# Shaping a minibinder for an AbiEii toxin

A tryptophan near the end of the target's last helix is the landmark of this site, its broad ring offering a surface for nonpolar side chains. The target is the nucleotidyltransferase AbiEii toxin of a type IV toxin-antitoxin system from Pseudomonadota, and the binder is a three-helix protein of 63 residues. All structures and outcomes here are computed, and none has been confirmed by experiment.

Target sequence: MPAPRLRAYPIYTVIAEKLHAIALLGMTNTRLKDYFDLLVLLDREQLDPELQARAIQATFERRGTLVPDVMPIGLTDAFAHDASRRSLWLAFLKKNELPPDPLAAVVDRVRSALAPALIRAVWLSSQAG

Starting binder: PPPEEEEEESALMRRVRRLLMGLSPELAKQILRNWADYYRLKGDPEIARRFERLLEAVEAEEQ

In silico complex, binder last:
């Protein structure tokens, strides 16, 4: 049986899918809305990091990709300080009339919030192996 | 302990450590402590001890 609690809580899969896109697209990622969505979801939800880790493992397995064992570049300062990524982020904020929140601060918060689940997911993927 | 089991645990620890290197040392240690506490509270001390050993290794590297 797949993990039934994950099927009852689709929020974990939504977060895992956005993380997967960030990992896959790397420095070429133009889906800056995903960073905003992740910030909102991770800040406003009472999330169980164990369930989040299992959703990450399951999502990456289903997509045929390995759970990252190095911080994805899209969750690093290199991404956050890239001029093109910052320009896209600024355009997103203006288009959606959102407060000026620097991309570096958003990336740092998303990285910090997801890191526990990502670390555990590496562990889970080794056991599933 | 058999060398194959020791090598597999070491490989896992190296993978986790590479990921932790993307974080500040303070955050990395806090995450490991939080996971250890989490699994002790849930009644799974085997998993908790694995996180504690990794925390010890990270702290030892700071010497």
């Amino acid at each position: 049986m797949p993990a039934p609690r994950l099927r009852a809580y689709p929020i974990y899969t939504v977060i895992a899918e956005k993380l997967h896109a960030i990992a896959l697209l790397g420095m070429t990622n133009t889906r800056l809305k995903d960073y905003f969505d992740l910030l909102v979801l991770l800040d406003r939800e009472q999330l169980d990091p164990e369930l989040q880790a299992r959703a990450i493992q399951a999502t990456f397995e289903r997509r045929g990709t390995l759970v990252p064992d190095v911080m994805p570049i899209g969750l690093t300062d290199a991404f956050a300080h890239d001029a093109s990524r910052r320009s896209l982020w600024l355009a997103f904020l203006k288009k959606n009339e959102l407060p000026p929140d620097p991309l570096a601060a958003v990336v740092d918060r998303v990285r910090s919030a997801l890191a526990p689940a990502l670390i555990r997911a590496v562990w889970l993927s080794s056991q599933a192996g | 302990p058999p060398p194959e089991e020791e090598e597999e645990e070491s490989a896992l620890m190296r993978r986790v450590r590479r990921l932790l290197m993307g974080l500040s040392p303070e955050l990395a240690k806090q995450i490991l402590r939080n996971w250890a506490d989490y699994y002790r509270l849930k009644g799974d001390p085997e998993i908790a001890r694995r996180f504690e050993r990794l925390l010890e290794a990270v702290e030892a590297e700071e010497q």

The tryptophan is target W123, contacted at the start by binder L12, M13, R50, F51 and L54. Binder L19, L20, L23 and I31 cover a nonpolar patch that includes target M71, A115, P116 and I119. On one side, binder R15 and R18 form salt bridges with target D69. On the other, binder W35, Y38 and Y39 face a polar edge around target D48, E50 and R120.

## 1. L19R/L20F/L23F

L19R/L20F/L23F gives a large predicted loss against the starting design, and the model cannot place the binder reliably. Binder L19 originally lies among target V70, M71, L118 and I119, probably a poor home for a charge. The phenylalanines may also crowd the patch, but the effects cannot be separated.

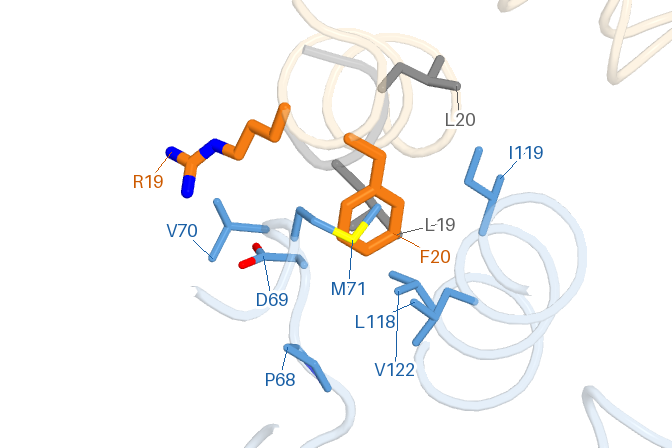
L19R and L20F near target D69, M71 and I119, with old side chains gray, new ones orange and target residues blue. Each close-up shows one of several predicted models, with close polar atoms joined by dashes; a bond that most other predictions lack is treated as absent in the text.

## 2. L19M/I31L/Y39L

L19M/I31L/Y39L is predicted to weaken binding greatly. Binder M19 keeps the leucine's contacts, including a backbone hydrogen bond with target D69, and adds target V122. However, binder L31 loses target I119, while L39 gives up the hydrogen bonds to target E50 and R120 and only grazes the arginine. Looser packing along the binder's second helix is a plausible cause.

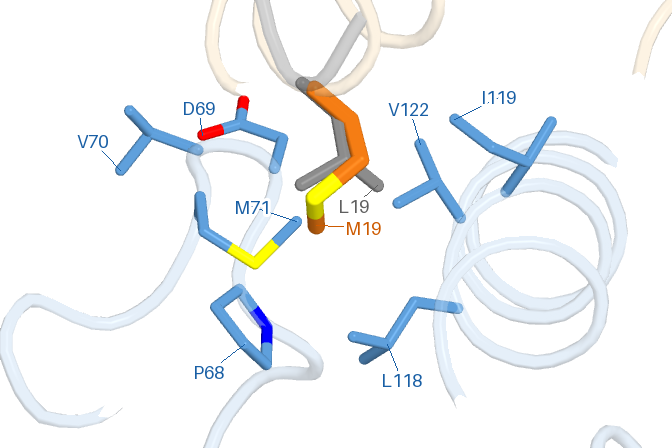
L19M beside target D69, M71, L118, I119 and V122.

## 3. R18E/Y38D/R50E

With R18E/Y38D/R50E, the design is far less likely to bind, by the model, and has no dependable bound arrangement. Binder R18 pairs with target D69 in the running best, and binder Y38 hydrogen-bonds to target D48. Carboxylates there would face carboxylates, so repulsion is likely. The binder also loses the arginine that rests on target W123.

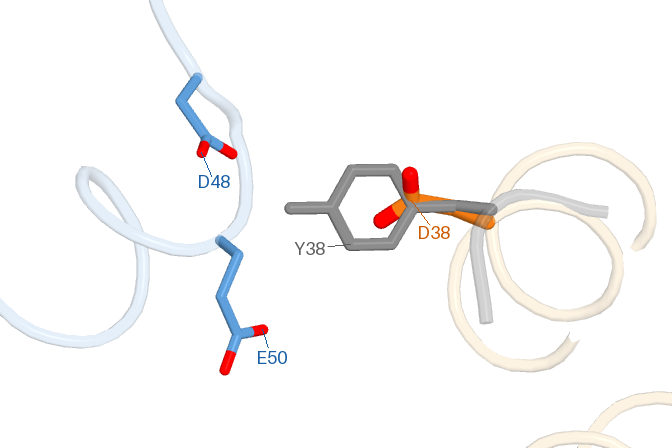
Y38D laid onto the earlier design's pose, near target D48 and E50.

## 4. M13V/R15E/L23Y

M13V/R15E/L23Y makes the modelled interaction much weaker and leaves its geometry uncertain. Reversing the charge of binder R15 probably turns a salt bridge with target D69 into repulsion. The other changes shorten a side chain that touches target W123 and bring a bulky ring toward target M71 and A115.

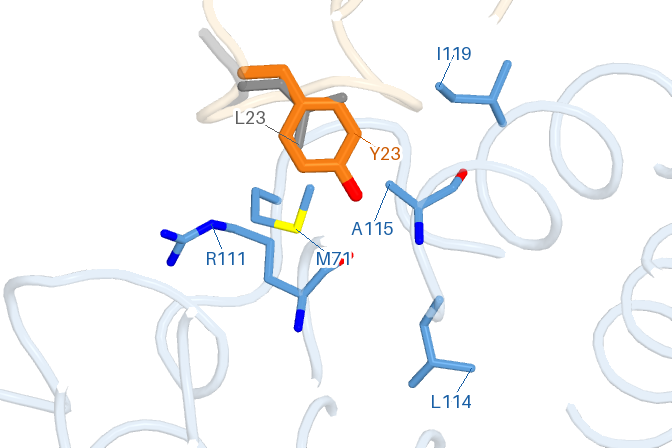
L23Y overlaid on the earlier design's pose, with target M71, R111 and A115.

## 5. L12Y/L27N/F51S

L12Y/L27N/F51S is predicted to bind far more weakly. No trustworthy complex emerges, so only the old contacts can guide us. Serine cannot supply the surface that binder F51 lays on target R120 and W123, and asparagine makes the contact with target S112 more polar. The new tyrosine may also fit awkwardly against the target tryptophan.

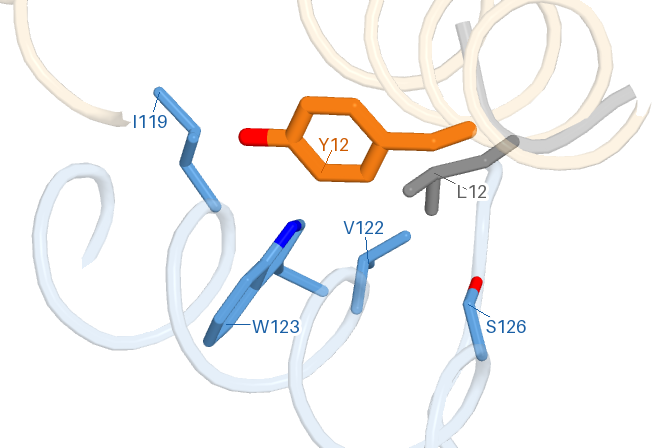
L12Y near target V122, W123 and S126.

## 6. L23Y/L27K/Y38F

For L23Y/L27K/Y38F, the result is a large predicted loss, with the binder's position unresolved. Tyrosine may be too large for the place binder L23 occupies against target M71 and A115. The lysine brings positive charge near target R111, and phenylalanine lacks the hydroxyl that bonds to target D48. Which of these matters is unclear.

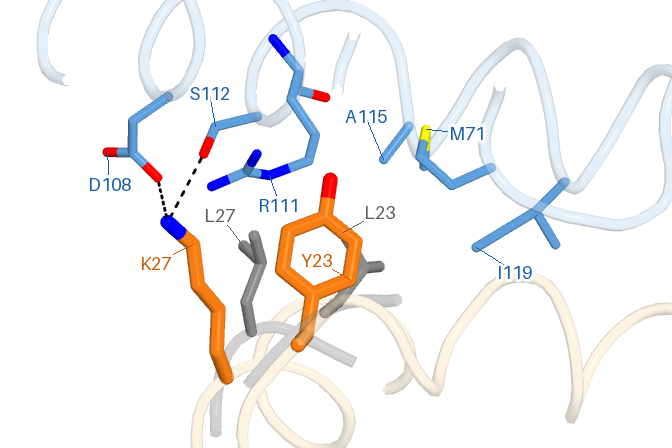
L23Y and L27K with target M71, R111, S112 and A115.

## 7. V16F/Y39H/F51E

V16F/Y39H/F51E is predicted to weaken binding sharply. Binder F16 lies against target I119, V122 and W123, where valine made little contact. Meanwhile binder H39 loses the tyrosine's hydrogen bonds, E51 makes no lasting contact, and L19 stops packing against target D69. The added ring apparently cannot offset these losses, or itself shifts the helix.

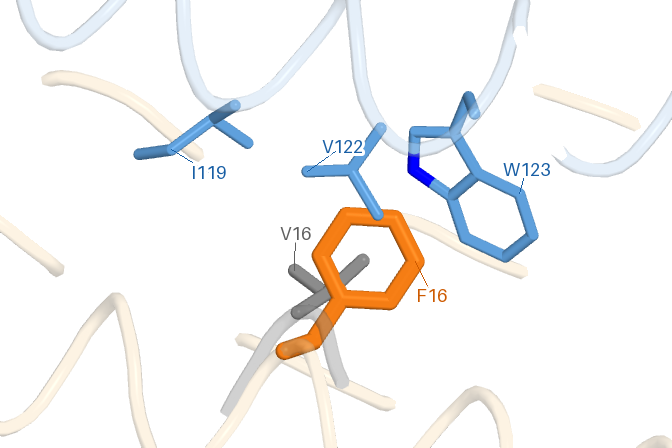
V16F against target I119, V122 and W123.

## 8. R15Q/I31R/F51Y

After R15Q/I31R/F51Y, the modelled interaction gets much weaker, and no bound structure is well supported. Glutamine cannot keep the salt bridge to target D69, and arginine brings a charge to where binder I31 covers target A115, P116 and I119. Either could explain the result, so we learn little about the tyrosine.

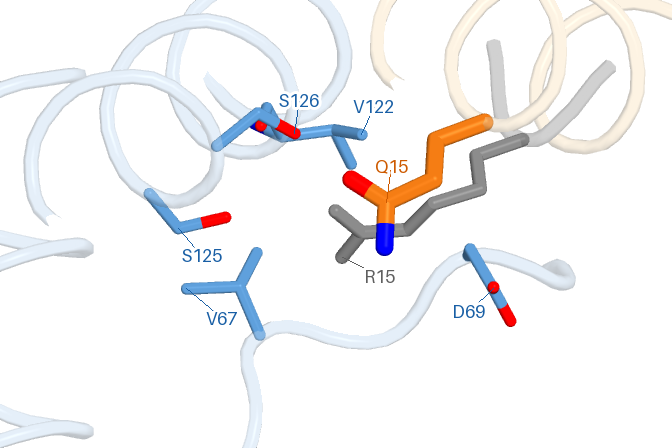
R15Q placed on the earlier design's pose, near target D69, V122 and S126.

## 9. V16L/Y38F/R50K

V16L/Y38F/R50K leaves predicted binding about the same, and the starting design remains the running best. Binder L16 reaches target I119, V122 and W123, and binder K50 still touches the tryptophan. Binder F38 loses the hydrogen bond to target D48, while binder K42 gains a salt bridge with target E50. The changes are either tolerated or cancel out.

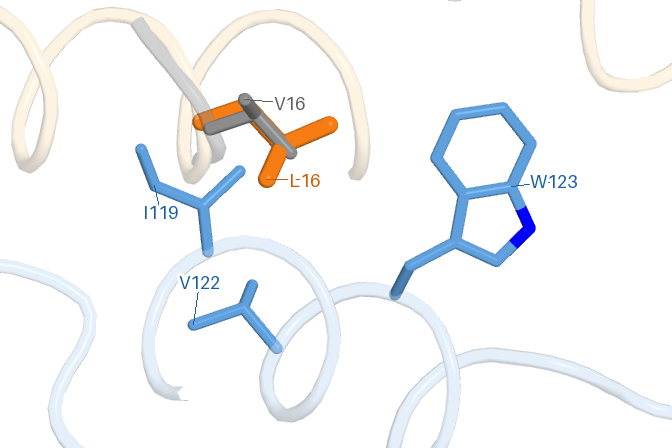
V16L beside target I119, V122 and W123.

## 10. I31V/F51L/L54V

I31V/F51L/L54V brings a large predicted loss, and the model finds no convincing placement. Each change keeps a hydrophobic side chain but shrinks it, over target I119 or around target W123. This suggests that size matters as well as hydrophobicity, at the interface or within the binder's own core.

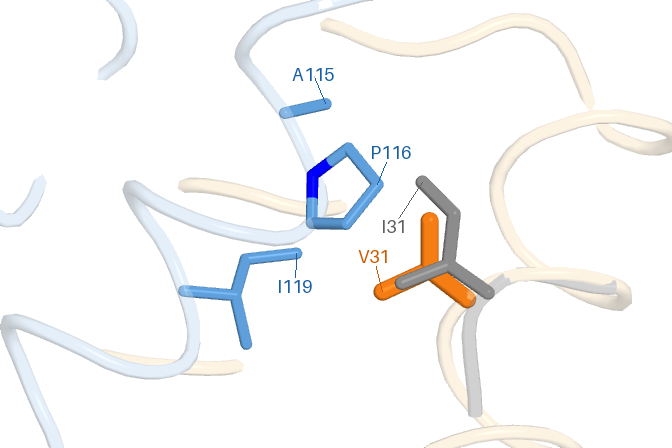
I31V with target A115, P116 and I119.

## 11. L12H/L23F/Y38H

L12H/L23F/Y38H is much less likely to bind, by the model. Binder H12 keeps target W123 and adds S126, and binder F23 adds target I119. Binder H38 hydrogen-bonds to target E50 instead of D48, and binder K42 pairs with that same glutamate. These contacts do not explain the loss, a reminder that touching more residues need not mean a better fit.

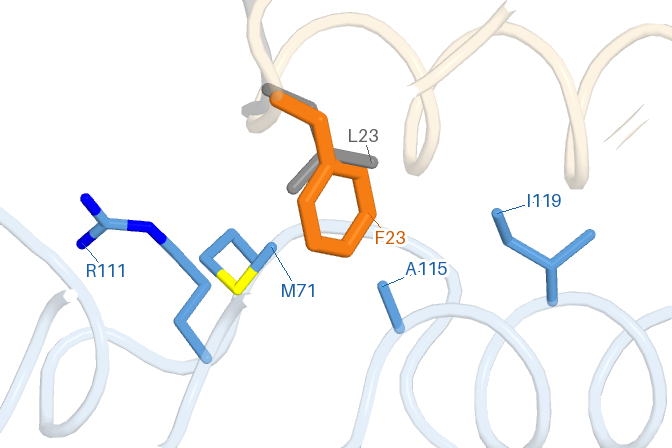
L23F among target M71, R111, A115 and I119.

## 12. M13V/R18H/I31V

M13V/R18H/I31V is predicted to bind more weakly. Binder V13 no longer reaches target W123, binder H18 merely brushes target D69 and V70 without a salt bridge, and binder V31 loses target A115. Every change gives something up, so the cost may be shared.

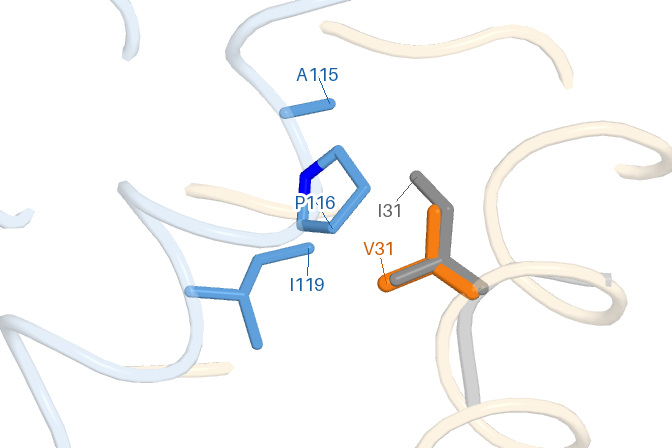
I31V facing target A115, P116 and I119.

## 13. V16I/R18V/I31V

V16I/R18V/I31V produces a large predicted loss. Binder I16 gains target W123, but binder V31 again loses target A115. Binder V18 touches target V70 in place of the D69 salt bridge, and the backbone hydrogen bond between binder L19 and target D69 also disappears. The binder's hold on this target loop seems to loosen.

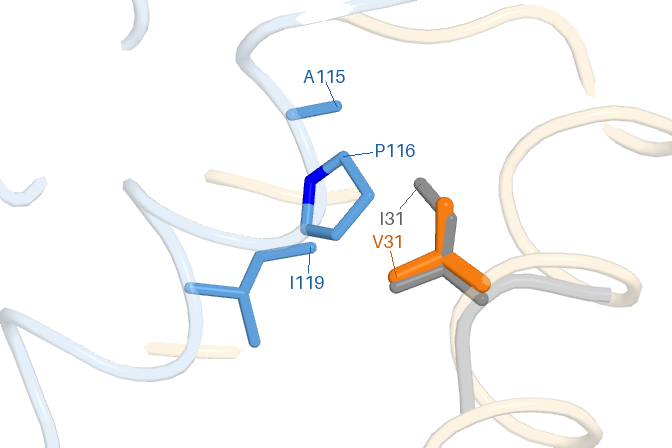
I31V near target A115, P116 and I119.

## 14. E8K/V16I/Y38R

E8K/V16I/Y38R is predicted to strengthen binding and becomes the running best, with all three changes carried forward. Binder R38 replaces the tyrosine's hydrogen bond to target D48 with a salt bridge, a natural match for this acidic edge. Binder I16 rests on target V122 and W123, and binder I47 now meets the tryptophan too. Binder K8 has no persistent contact. Charge pairing and packing may both help, but neither is isolated.

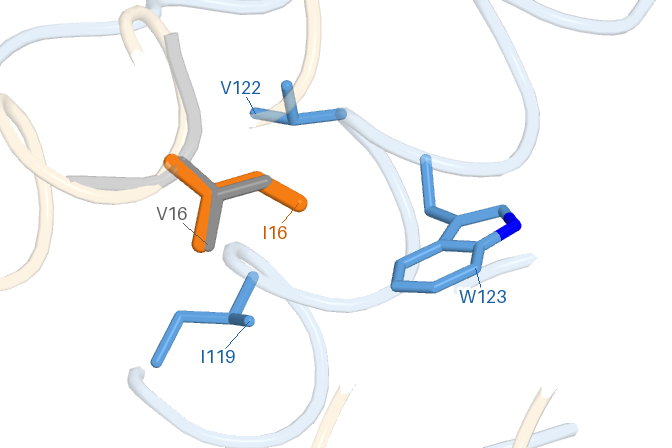
V16I with target I119, V122 and W123.

## 15. R18F/I31N/F51R

With R18F/I31N/F51R, the modelled interaction is far weaker than in the new running best, and the binder has no reliable position. Phenylalanine cannot form the salt bridge to target D69. Asparagine and arginine replace hydrophobic side chains over target I119 and W123, probably making those surfaces costlier to bury.

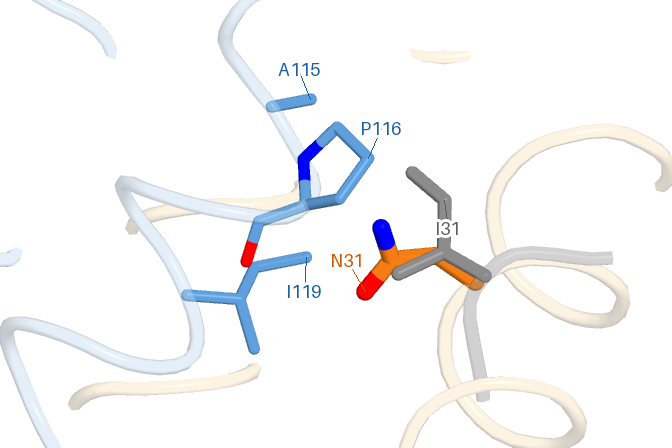
I31N superimposed on the earlier design's pose, with target A115, P116 and I119.

## 16. Y39F/R50F/F51Y

Y39F/R50F/F51Y is predicted to bind more tightly, and its changes join the running best. Binder F39 still lies on target R120 but loses the hydrogen bonds to it and to target E50. Binder Y51 now hydrogen-bonds to target R120 and leaves W123, where binder F50 supplies a ring in place of arginine. Binder L12 gains target S126, while binder M13 and I16 lose the tryptophan. The changes appear to swap roles, keeping a hydroxyl on the target's arginine and a ring on its tryptophan, so the gain may depend on the combination.

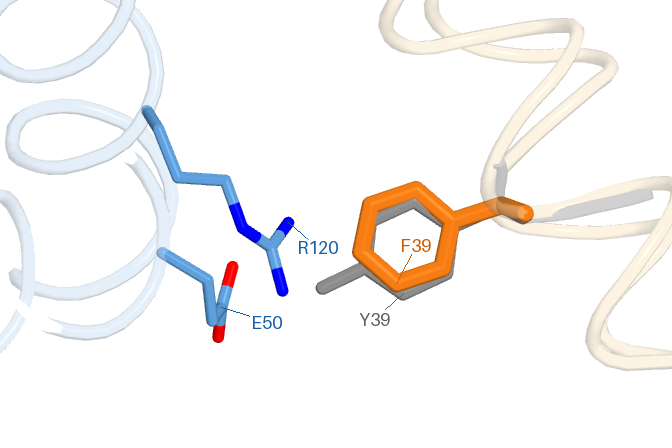
Y39F beside target E50 and R120.

## 17. A11R/K42E/I47L

A11R/K42E/I47L makes essentially no difference to predicted binding and is not carried forward. Binder positions 11 and 42 have no stable target contact before or after, and binder L47 touches target W123 as the isoleucine does. The unchanged contacts fit the neutral outcome.

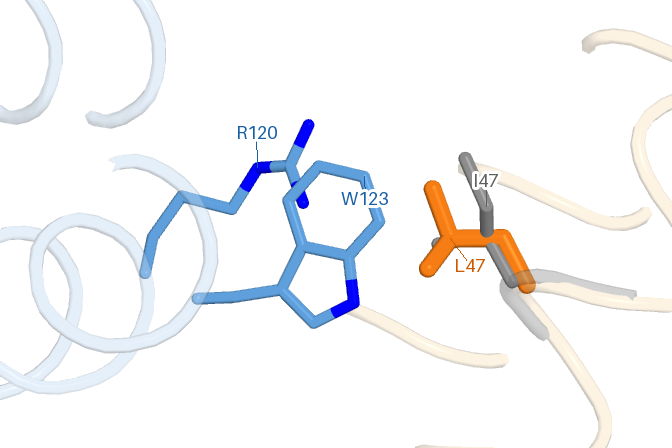
I47L near target R120 and W123.

## The final design

The overall best is design 16, which carries E8K/V16I/Y38R/Y39F/R50F/F51Y. It is predicted to bind more tightly than the start, and its interface is modelled with confidence.

Final binder: PPPEEEEKESALMRRIRRLLMGLSPELAKQILRNWADRFRLKGDPEIARFYERLLEAVEAEEQ

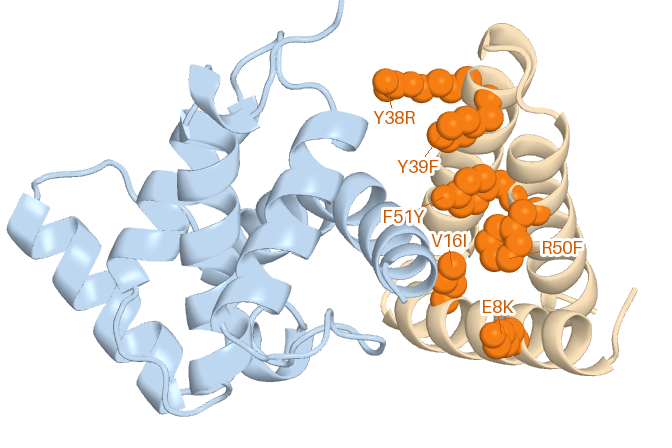
The whole final complex, with the target pale blue, the binder pale orange and side chains that differ from the start as orange spheres.

## What this target wants from a binder

The predictions favor an aliphatic center, with binder L19, L20, L23 and I31 over target M71, A115, P116, L118 and I119. Around target V122 and W123 they favor substantial nonpolar side chains, here binder L12, I16, I47 and F50.

At the edges, the predictions favor positive charge opposite the target's aspartates: binder R15 and R18 at target D69, and binder R38 at target D48. Target R120 takes aromatic packing from binder F39 and a hydrogen bond from binder Y51. Binder W35 spans target P49, E50, P116 and R120 and hydrogen-bonds to the P116 backbone, although no design tests its importance.

The predictions disfavor designs that put acids opposite those aspartates, remove the arginines at target D69, or bring charged, polar, smaller or aromatic side chains into the aliphatic center. Designs without a ring at binder position 51 also fare poorly. Because changes always come in groups, each preference is an inference from combinations.